# Nanobody mutations at an acylphosphatase interface

A phenylalanine near the C-terminus of Bombilactobacillus acylphosphatase offers a binder two things: an aromatic ring to pack against and a strand backbone to pair with. Here the binder is a 117-residue nanobody. The structures and binding effects below may be plausible, but all are computed and none is measured.

Target sequence: MTTKHIAVDVYGRVQGVGFRYTTLSYAQKYELVGSVANRSDGSVHIEAQGTAENLSKFLHIIKSGPSHFAHVDHVQVQERPLENYSQFSIS

Starting nanobody: QLQLVESGGGLVQAGGSMRLSCAASGFTDNTIVGWHRQAPGKQRELVAKISRDTTKYDDSVKGRFTISRDNTKNTVYLQMNSLKVEDTAVYYCAALELGRIVVRLYWGQGTQVTVSS

In silico complex, binder last:
Amino acid sequence: MTTKHIAVDVYGRVQGVGFRYTTLSYAQKYELVGSVANRSDGSVHIEAQGTAENLSKFLHIIKSGPSHFAHVDHVQVQERPLENYSQFSIS
Amino acid sequence: QLQLVESGGGLVQAGGSMRLSCAASGFTDNTIVGWHRQAPGKQRELVAKISRDTTKYDDSVKGRFTISRDNTKNTVYLQMNSLKVEDTAVYYCAALELGRIVVRLYWGQGTQVTVSS
Repeated sequence: MTTKHIAVDVYGRVQGVGFRYTTLSYAQKYELVGSVANRSDGSVHIEAQGTAENLSKFLHIIKSGPSHFAHVDHVQVQERPLENYSQFSIS
Repeated sequence: QLQLVESGGGLVQAGGSMRLSCAASGFTDNTIVGWHRQAPGKQRELVAKISRDTTKYDDSVKGRFTISRDNTKNTVYLQMNSLKVEDTAVYYCAALELGRIVVRLYWGQGTQVTVSS
């Protein structure tokens, strides 16, 4: 089972709506390490590392709007080199 | 901090068997333990994982490798049977602690497994 690292930028009504906490809950479900952070342009930035299968499931949920109050307009995804993440954090 | 120590690696002939051990300072019911391997020039890959009652295997090792957990010894085992040269790698134990708002990943130092033909 191959480990991959993706960087995800999420655009829409995604700040101040519980999106980062919801992202952490799904990171736990899909056994991911990395981070989630608000950006000054109103977007949410996610770094996620785990199995390719679990990353695909996680990304599907992010694209569909993982919380009741969030509205995702679009998502940009980039594959990145593996990193030495030791947790999934909110910043 | 959770401490992990792998043991049991070494040299073995193709078709042989070997058991790896991962001794931990402590596991909980919310700890997922995985065996990963990294061959020279390859990306690290998850080979097998065990949670409280669920196991999962990479397709390349199904039917040959068995992961098991002894909670009384805080130890996870990887029984490797019918070994192939392509199983040659450094094997790492990893523990993923899942809390209410916490995801933490710990790694051992790794143990070399070399399968000769």

Numbering is sequential along each chain, not by an antibody scheme. Initially, the nanobody's CDR3 pairs with the backbone of target Ser86 and Phe88 and hydrogen-bonds to Gln28. All three CDRs meet target Glu31, while CDR2 and the framework hold target Met1. Each design is compared with the parent sequence, the best so far, and only improvements are carried forward.

## 1. Positions 96 and 99

Mutating Leu96 to Asn and Gly99 to Val, both in CDR3, is predicted to diminish binding. Leu96 rests against target Glu31, and the Gly99 backbone hydrogen-bonds to target Gln28. The variant has no reliable pose. Asparagine may give up packing, or branched valine may strain the loop.

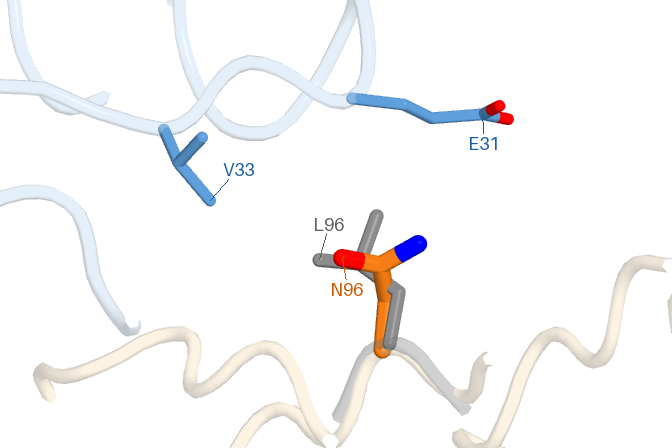
Leu96 to Asn overlaid on the parent pose, with the old side chain gray, the new one orange, and target Glu31 and Val33 blue. Here and below, any dashes link polar atoms that lie close in one sampled model; the text counts only contacts that most of the models share.

## 2. Position 58

Asp58 to Ile, in CDR2, ranks far lower. Aspartate hydrogen-bonds to the backbone of target Met1. Isoleucine's hydrocarbon side chain cannot do this, which may explain why no convincing complex emerges.

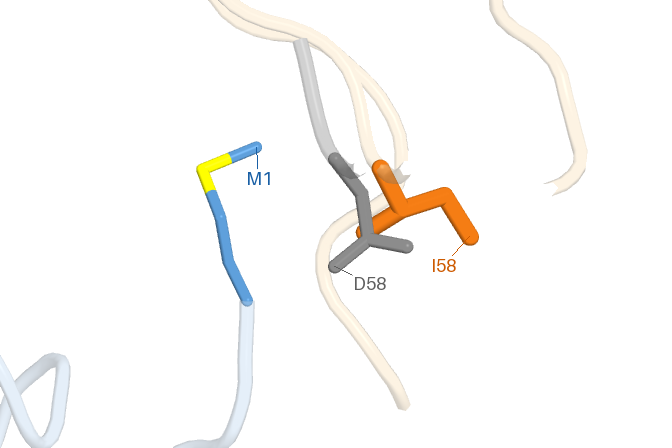
Asp58 to Ile beside target Met1.

## 3. Positions 58 and 99

Asp58 to Met with Gly99 to Thr is computed to be strongly unfavorable. The new contacts are uncertain, but methionine lacks the carboxylate that bonds to target Met1, and threonine could restrict the backbone near target Gln28. Either might be responsible.

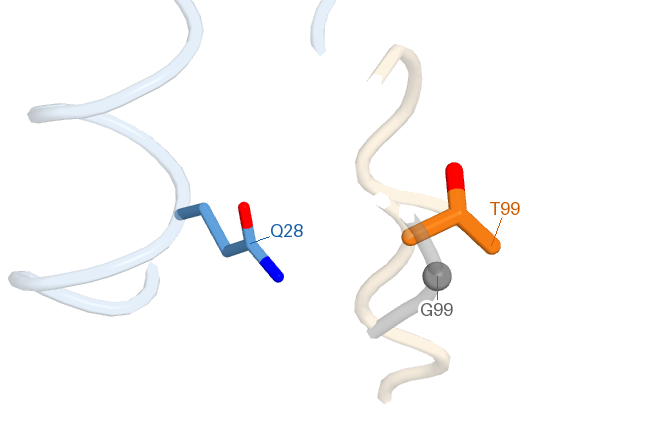
Gly99 to Thr near target Gln28.

## 4. Positions 57 and 103

Together, Tyr57 to Leu and Val103 to Leu are expected to reduce affinity sharply. Tyr57, in CDR2, only grazes target Met1. Val103, in CDR3, packs against target Gln28 and Phe88 and pairs with the Phe88 backbone. That larger role makes position 103 the likelier cause, although a double mutant with no dependable pose cannot establish it.

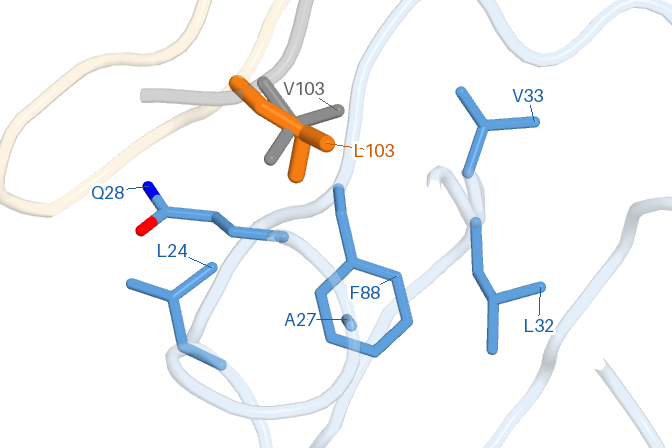
Val103 to Leu among target residues including Leu24, Gln28 and Phe88.

## 5. Positions 32 and 100

The design with Ile32 to Gln and Arg100 to Asn is far inferior by the score. Ile32, in CDR1, lies against target Glu31, while Arg100, in CDR3, bonds to target Gln28 through its backbone. The variant's placement is unresolved. Glutamate has a nonpolar stem, which isoleucine may cover better than glutamine does.

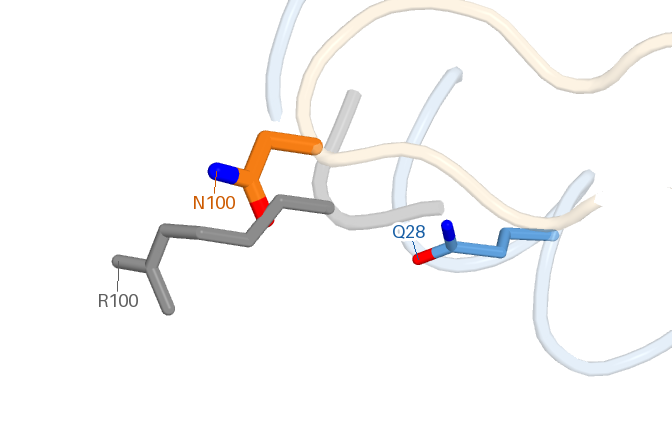
Arg100 to Asn near target Gln28.

## 6. Position 100

Arg100 to Lys ranks lower. Lysine keeps the positive charge, and the parent's hydrogen bond to target Gln28 uses only the nanobody backbone, yet the variant cannot be placed with confidence. The contacts do not explain this loss.

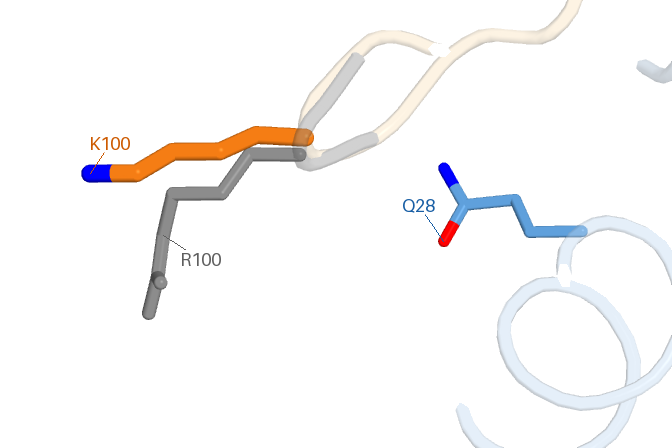
Arg100 to Lys beside target Gln28.

## 7. Positions 102 and 103

Combining Val102 to Leu with Val103 to Phe is predicted to diminish binding greatly. Within CDR3, Val102 merely brushes target Gln28, whereas Val103 sits against both Gln28 and Phe88. No trustworthy pose results, perhaps because a rigid ring at 103 crowds the backbone pairing.

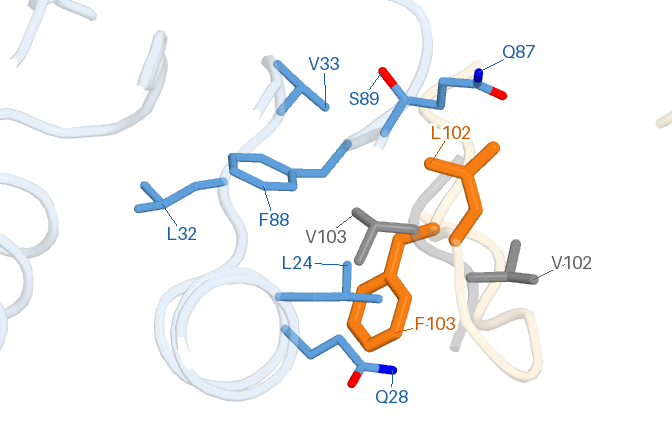
Val103 to Phe and Val102 to Leu overlaid on the parent pose, near target Gln28, Leu32 and Phe88.

## 8. Position 103

On its own, Val103 to Met is computed to be highly unfavorable. Methionine is hydrophobic too, but longer and unbranched, and no clear arrangement replaces valine's contacts with target Gln28 and Phe88. This spot appears to select for shape as well as hydrophobicity.

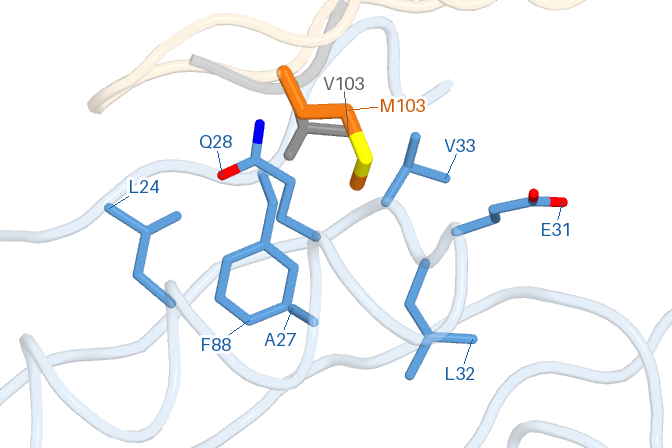
Val103 to Met amid target Leu24, Gln28, Val33 and Phe88.

## 9. Positions 99 and 102

Gly99 to Ser with Val102 to Thr is predicted to boost binding. Ser99 keeps the backbone hydrogen bond to target Gln28, and Thr102 adds one from its own backbone, where valine hardly made contact. Threonine resembles valine in shape but is more polar, and may help the loop settle against the target helix, though the two mutations are not separated here. This design becomes the parent sequence.

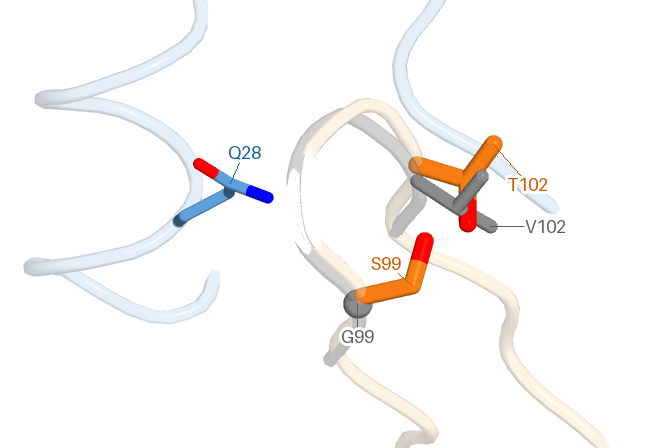
Gly99 to Ser and Val102 to Thr around target Gln28.

## 10. Position 98

Leu98 to Lys, in CDR3, ranks far lower. Leucine makes only marginal contact with target Gln28, and the lysine variant lacks a credible pose, so the contacts offer no explanation. Possibly leucine supports the loop's own shape.

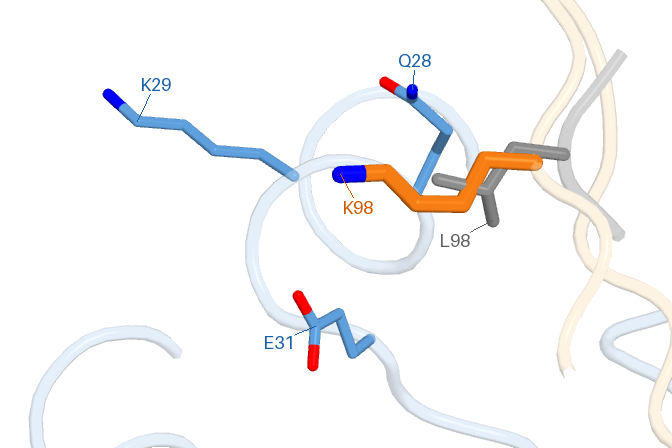
Leu98 to Lys near target Gln28, Lys29 and Glu31.

## 11. Positions 57 and 104

Tyr57 to Ile plus Arg104 to Gln is expected to reduce affinity substantially. Tyr57 scarcely reaches target Met1, but Arg104, in CDR3, hydrogen-bonds to target Gln87. With the new geometry uncertain, two readings remain: glutamine may be too short for that bond, or the tyrosine ring may stabilize CDR2.

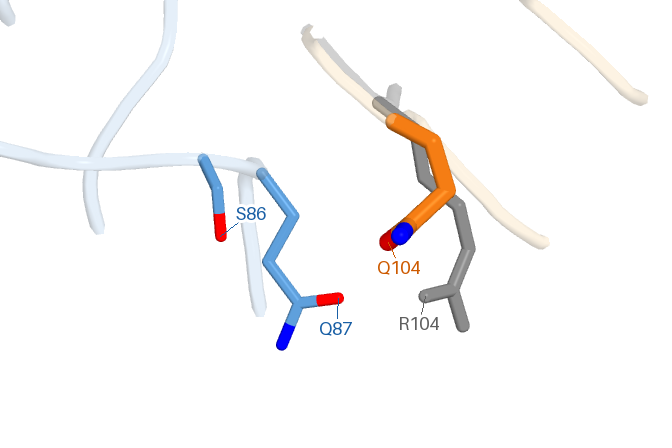
Arg104 to Gln overlaid on the parent pose, beside target Ser86 and Gln87.

## 12. Position 103

By the score, Val103 to Tyr is far inferior. Compact valine fits against target Gln28 and Phe88, whereas tyrosine yields no well-defined complex. As with phenylalanine, an aromatic ring is probably too bulky here.

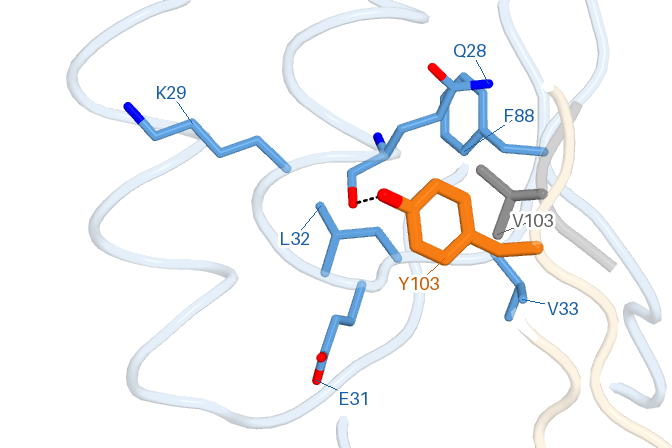
Val103 to Tyr among target Gln28, Glu31, Leu32 and Phe88.

## 13. Positions 99 and 103

Ser99 to Gly with Val103 to Ile is expected to enhance affinity greatly. The restored glycine retains the backbone bond to target Gln28. Ile103 preserves valine's packing and its pairing with target Phe88, and also reaches Leu24 and Ala27 on the target helix. Nearby, nanobody Arg104 gains packing against target Gln87.

Isoleucine keeps valine's beta branch, which suits strand conformations, and adds one carbon. Better filling of the space between helix and strand is a plausible explanation, although glycine may contribute. Both mutations enter the parent sequence, alongside Thr102.

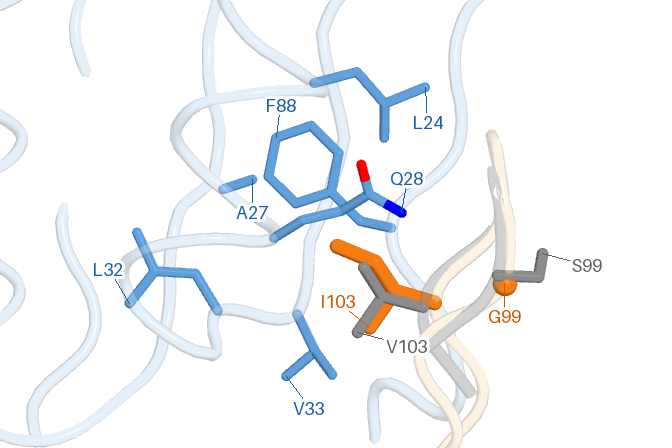
Val103 to Ile and Ser99 to Gly, with target Leu24, Ala27, Gln28 and Phe88.

## 14. Positions 49 and 105

Lys49 to Arg together with Leu105 to Ser is computed to be very unfavorable. Lys49, in CDR2, forms a salt bridge with target Glu31. Leu105, in CDR3, packs against target Val33 and Ser86 and pairs with the Ser86 backbone. No reliable pose remains. Arginine keeps the charge but alters its geometry, and serine removes hydrophobic bulk, so either could hurt.

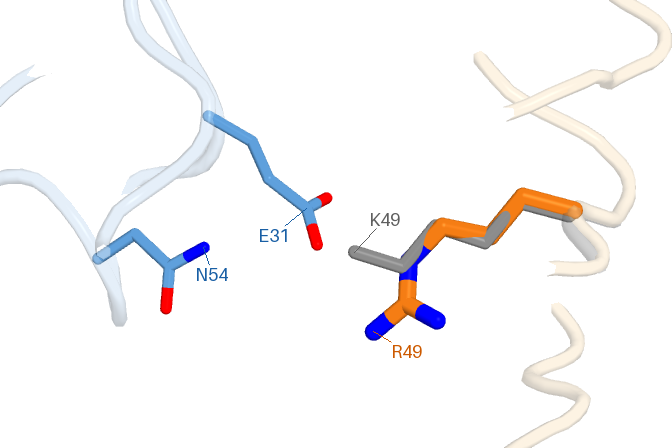
Lys49 to Arg overlaid on the parent pose, near target Glu31 and Asn54.

## 15. Position 103

Ile103 to Leu ranks far lower. Leucine still meets target Gln28, but trades Leu24, Ala27 and Phe88 for Leu32 and Gln87, and loses the backbone bond to Phe88. Because these side chains are isomers, the result points to the position of the branch rather than to size.

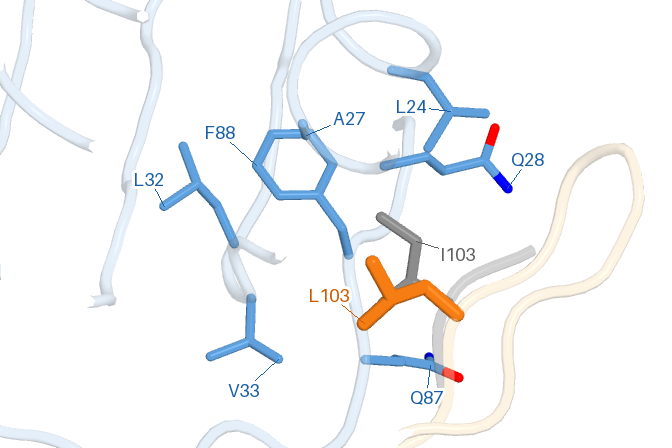
Ile103 to Leu among target Leu24, Ala27, Gln28, Leu32, Gln87 and Phe88.

## 16. Positions 100 and 105

Changing Arg100 to Asp and Leu105 to Arg is predicted to diminish binding severely. In this parent, Arg100 only skims target Gln28, while Leu105 still covers target Val33 and pairs with Ser86. The variant's contacts are unresolved. A charge against nonpolar Val33 is probably costly, though the charge reversal at 100 may also matter.

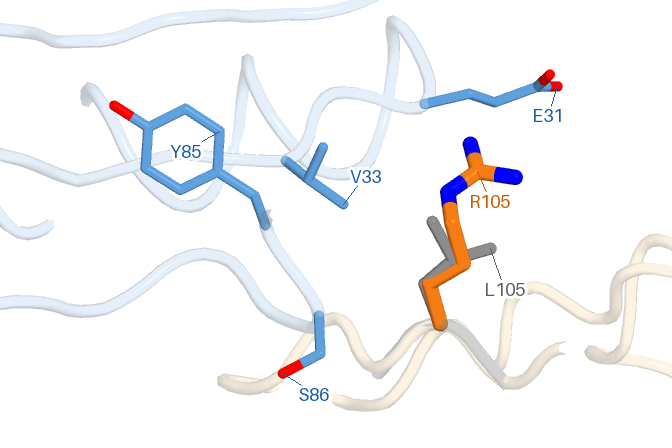
Leu105 to Arg overlaid on the parent pose, near target Val33, Tyr85 and Ser86.

## 17. Position 102

Thr102 to Tyr is inferior by the score. The backbone hydrogen bond to target Gln28 disappears, leaving only a glancing contact. Valine also lacked this bond, suggesting that a small polar side chain helps position the backbone.

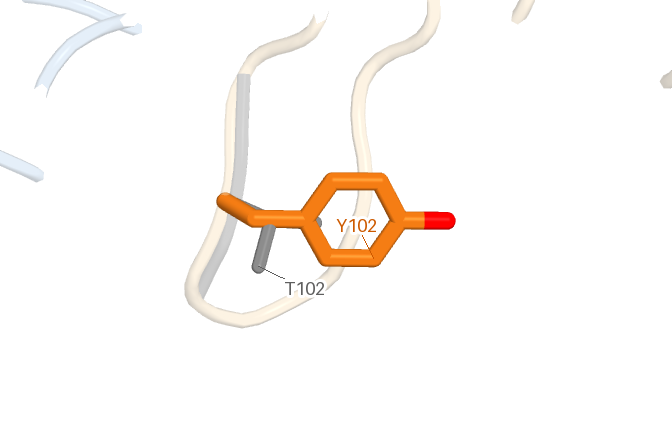
Thr102 to Tyr, with no target residue close enough to be drawn.

## 18. Position 101

Ile101 to Gln, in CDR3, ranks higher and is kept. Isoleucine lightly touches target Leu24 and Gln28. Glutamine does likewise and also brushes Tyr21, while nanobody Arg104 loses its packing against target Gln87. These contacts do not account for the gain, though a polar amide may suit a position at the rim of the interface.

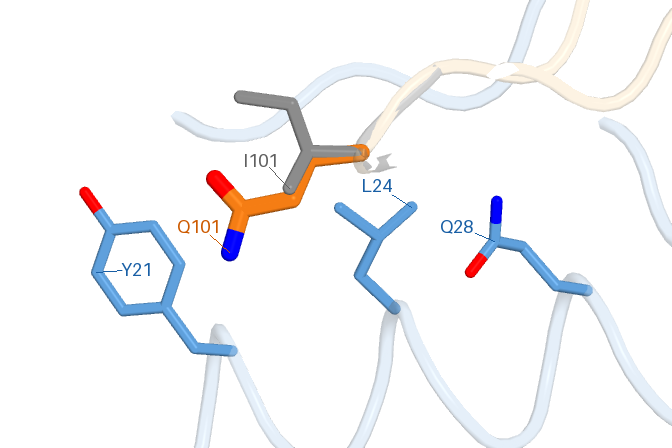
Ile101 to Gln near target Tyr21, Leu24 and Gln28.

## What the predictions favor

Design 18 is the best overall and ranks far higher than the start. Its confidently modelled complex carries three net mutations: Ile101 to Gln, Val102 to Thr and Val103 to Ile.

Final nanobody: QLQLVESGGGLVQAGGSMRLSCAASGFTDNTIVGWHRQAPGKQRELVAKISRDTTKYDDSVKGRFTISRDNTKNTVYLQMNSLKVEDTAVYYCAALELGRQTIRLYWGQGTQVTVSS

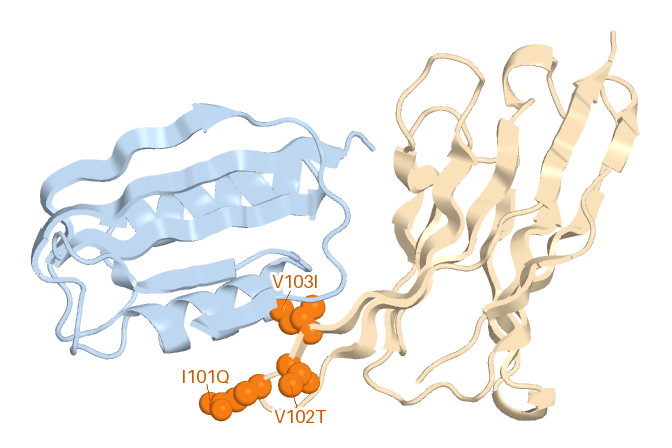
The final complex, with the target pale blue, the nanobody pale orange, and side chains that differ from the start as orange spheres.

The predictions favor a CDR3 that pairs with the backbone of target Phe88 and Ser86 through positions 103 and 105. Position 103 does best with beta-branched isoleucine, which reaches the target helix, and leucine at 105 covers target Val33. Gly99 and Thr102 present their backbones to target Gln28, with polar Gln101 between them.

Elsewhere, the favored design keeps hydrophobic Ile32 and Leu96 against target Glu31, and salt bridges from Lys49 and Lys56 to target Glu31 and Glu53, respectively. Asp58 and framework Leu46 hold the backbone of target Met1. Of these nanobody positions, only 58 is tested alone.

Single mutations argue against leucine, methionine or tyrosine at 103, tyrosine at 102, isoleucine at 58, and lysine at 98 or 100. Polar or charged replacements at 105 also look unfavorable, although that evidence comes only from double mutants.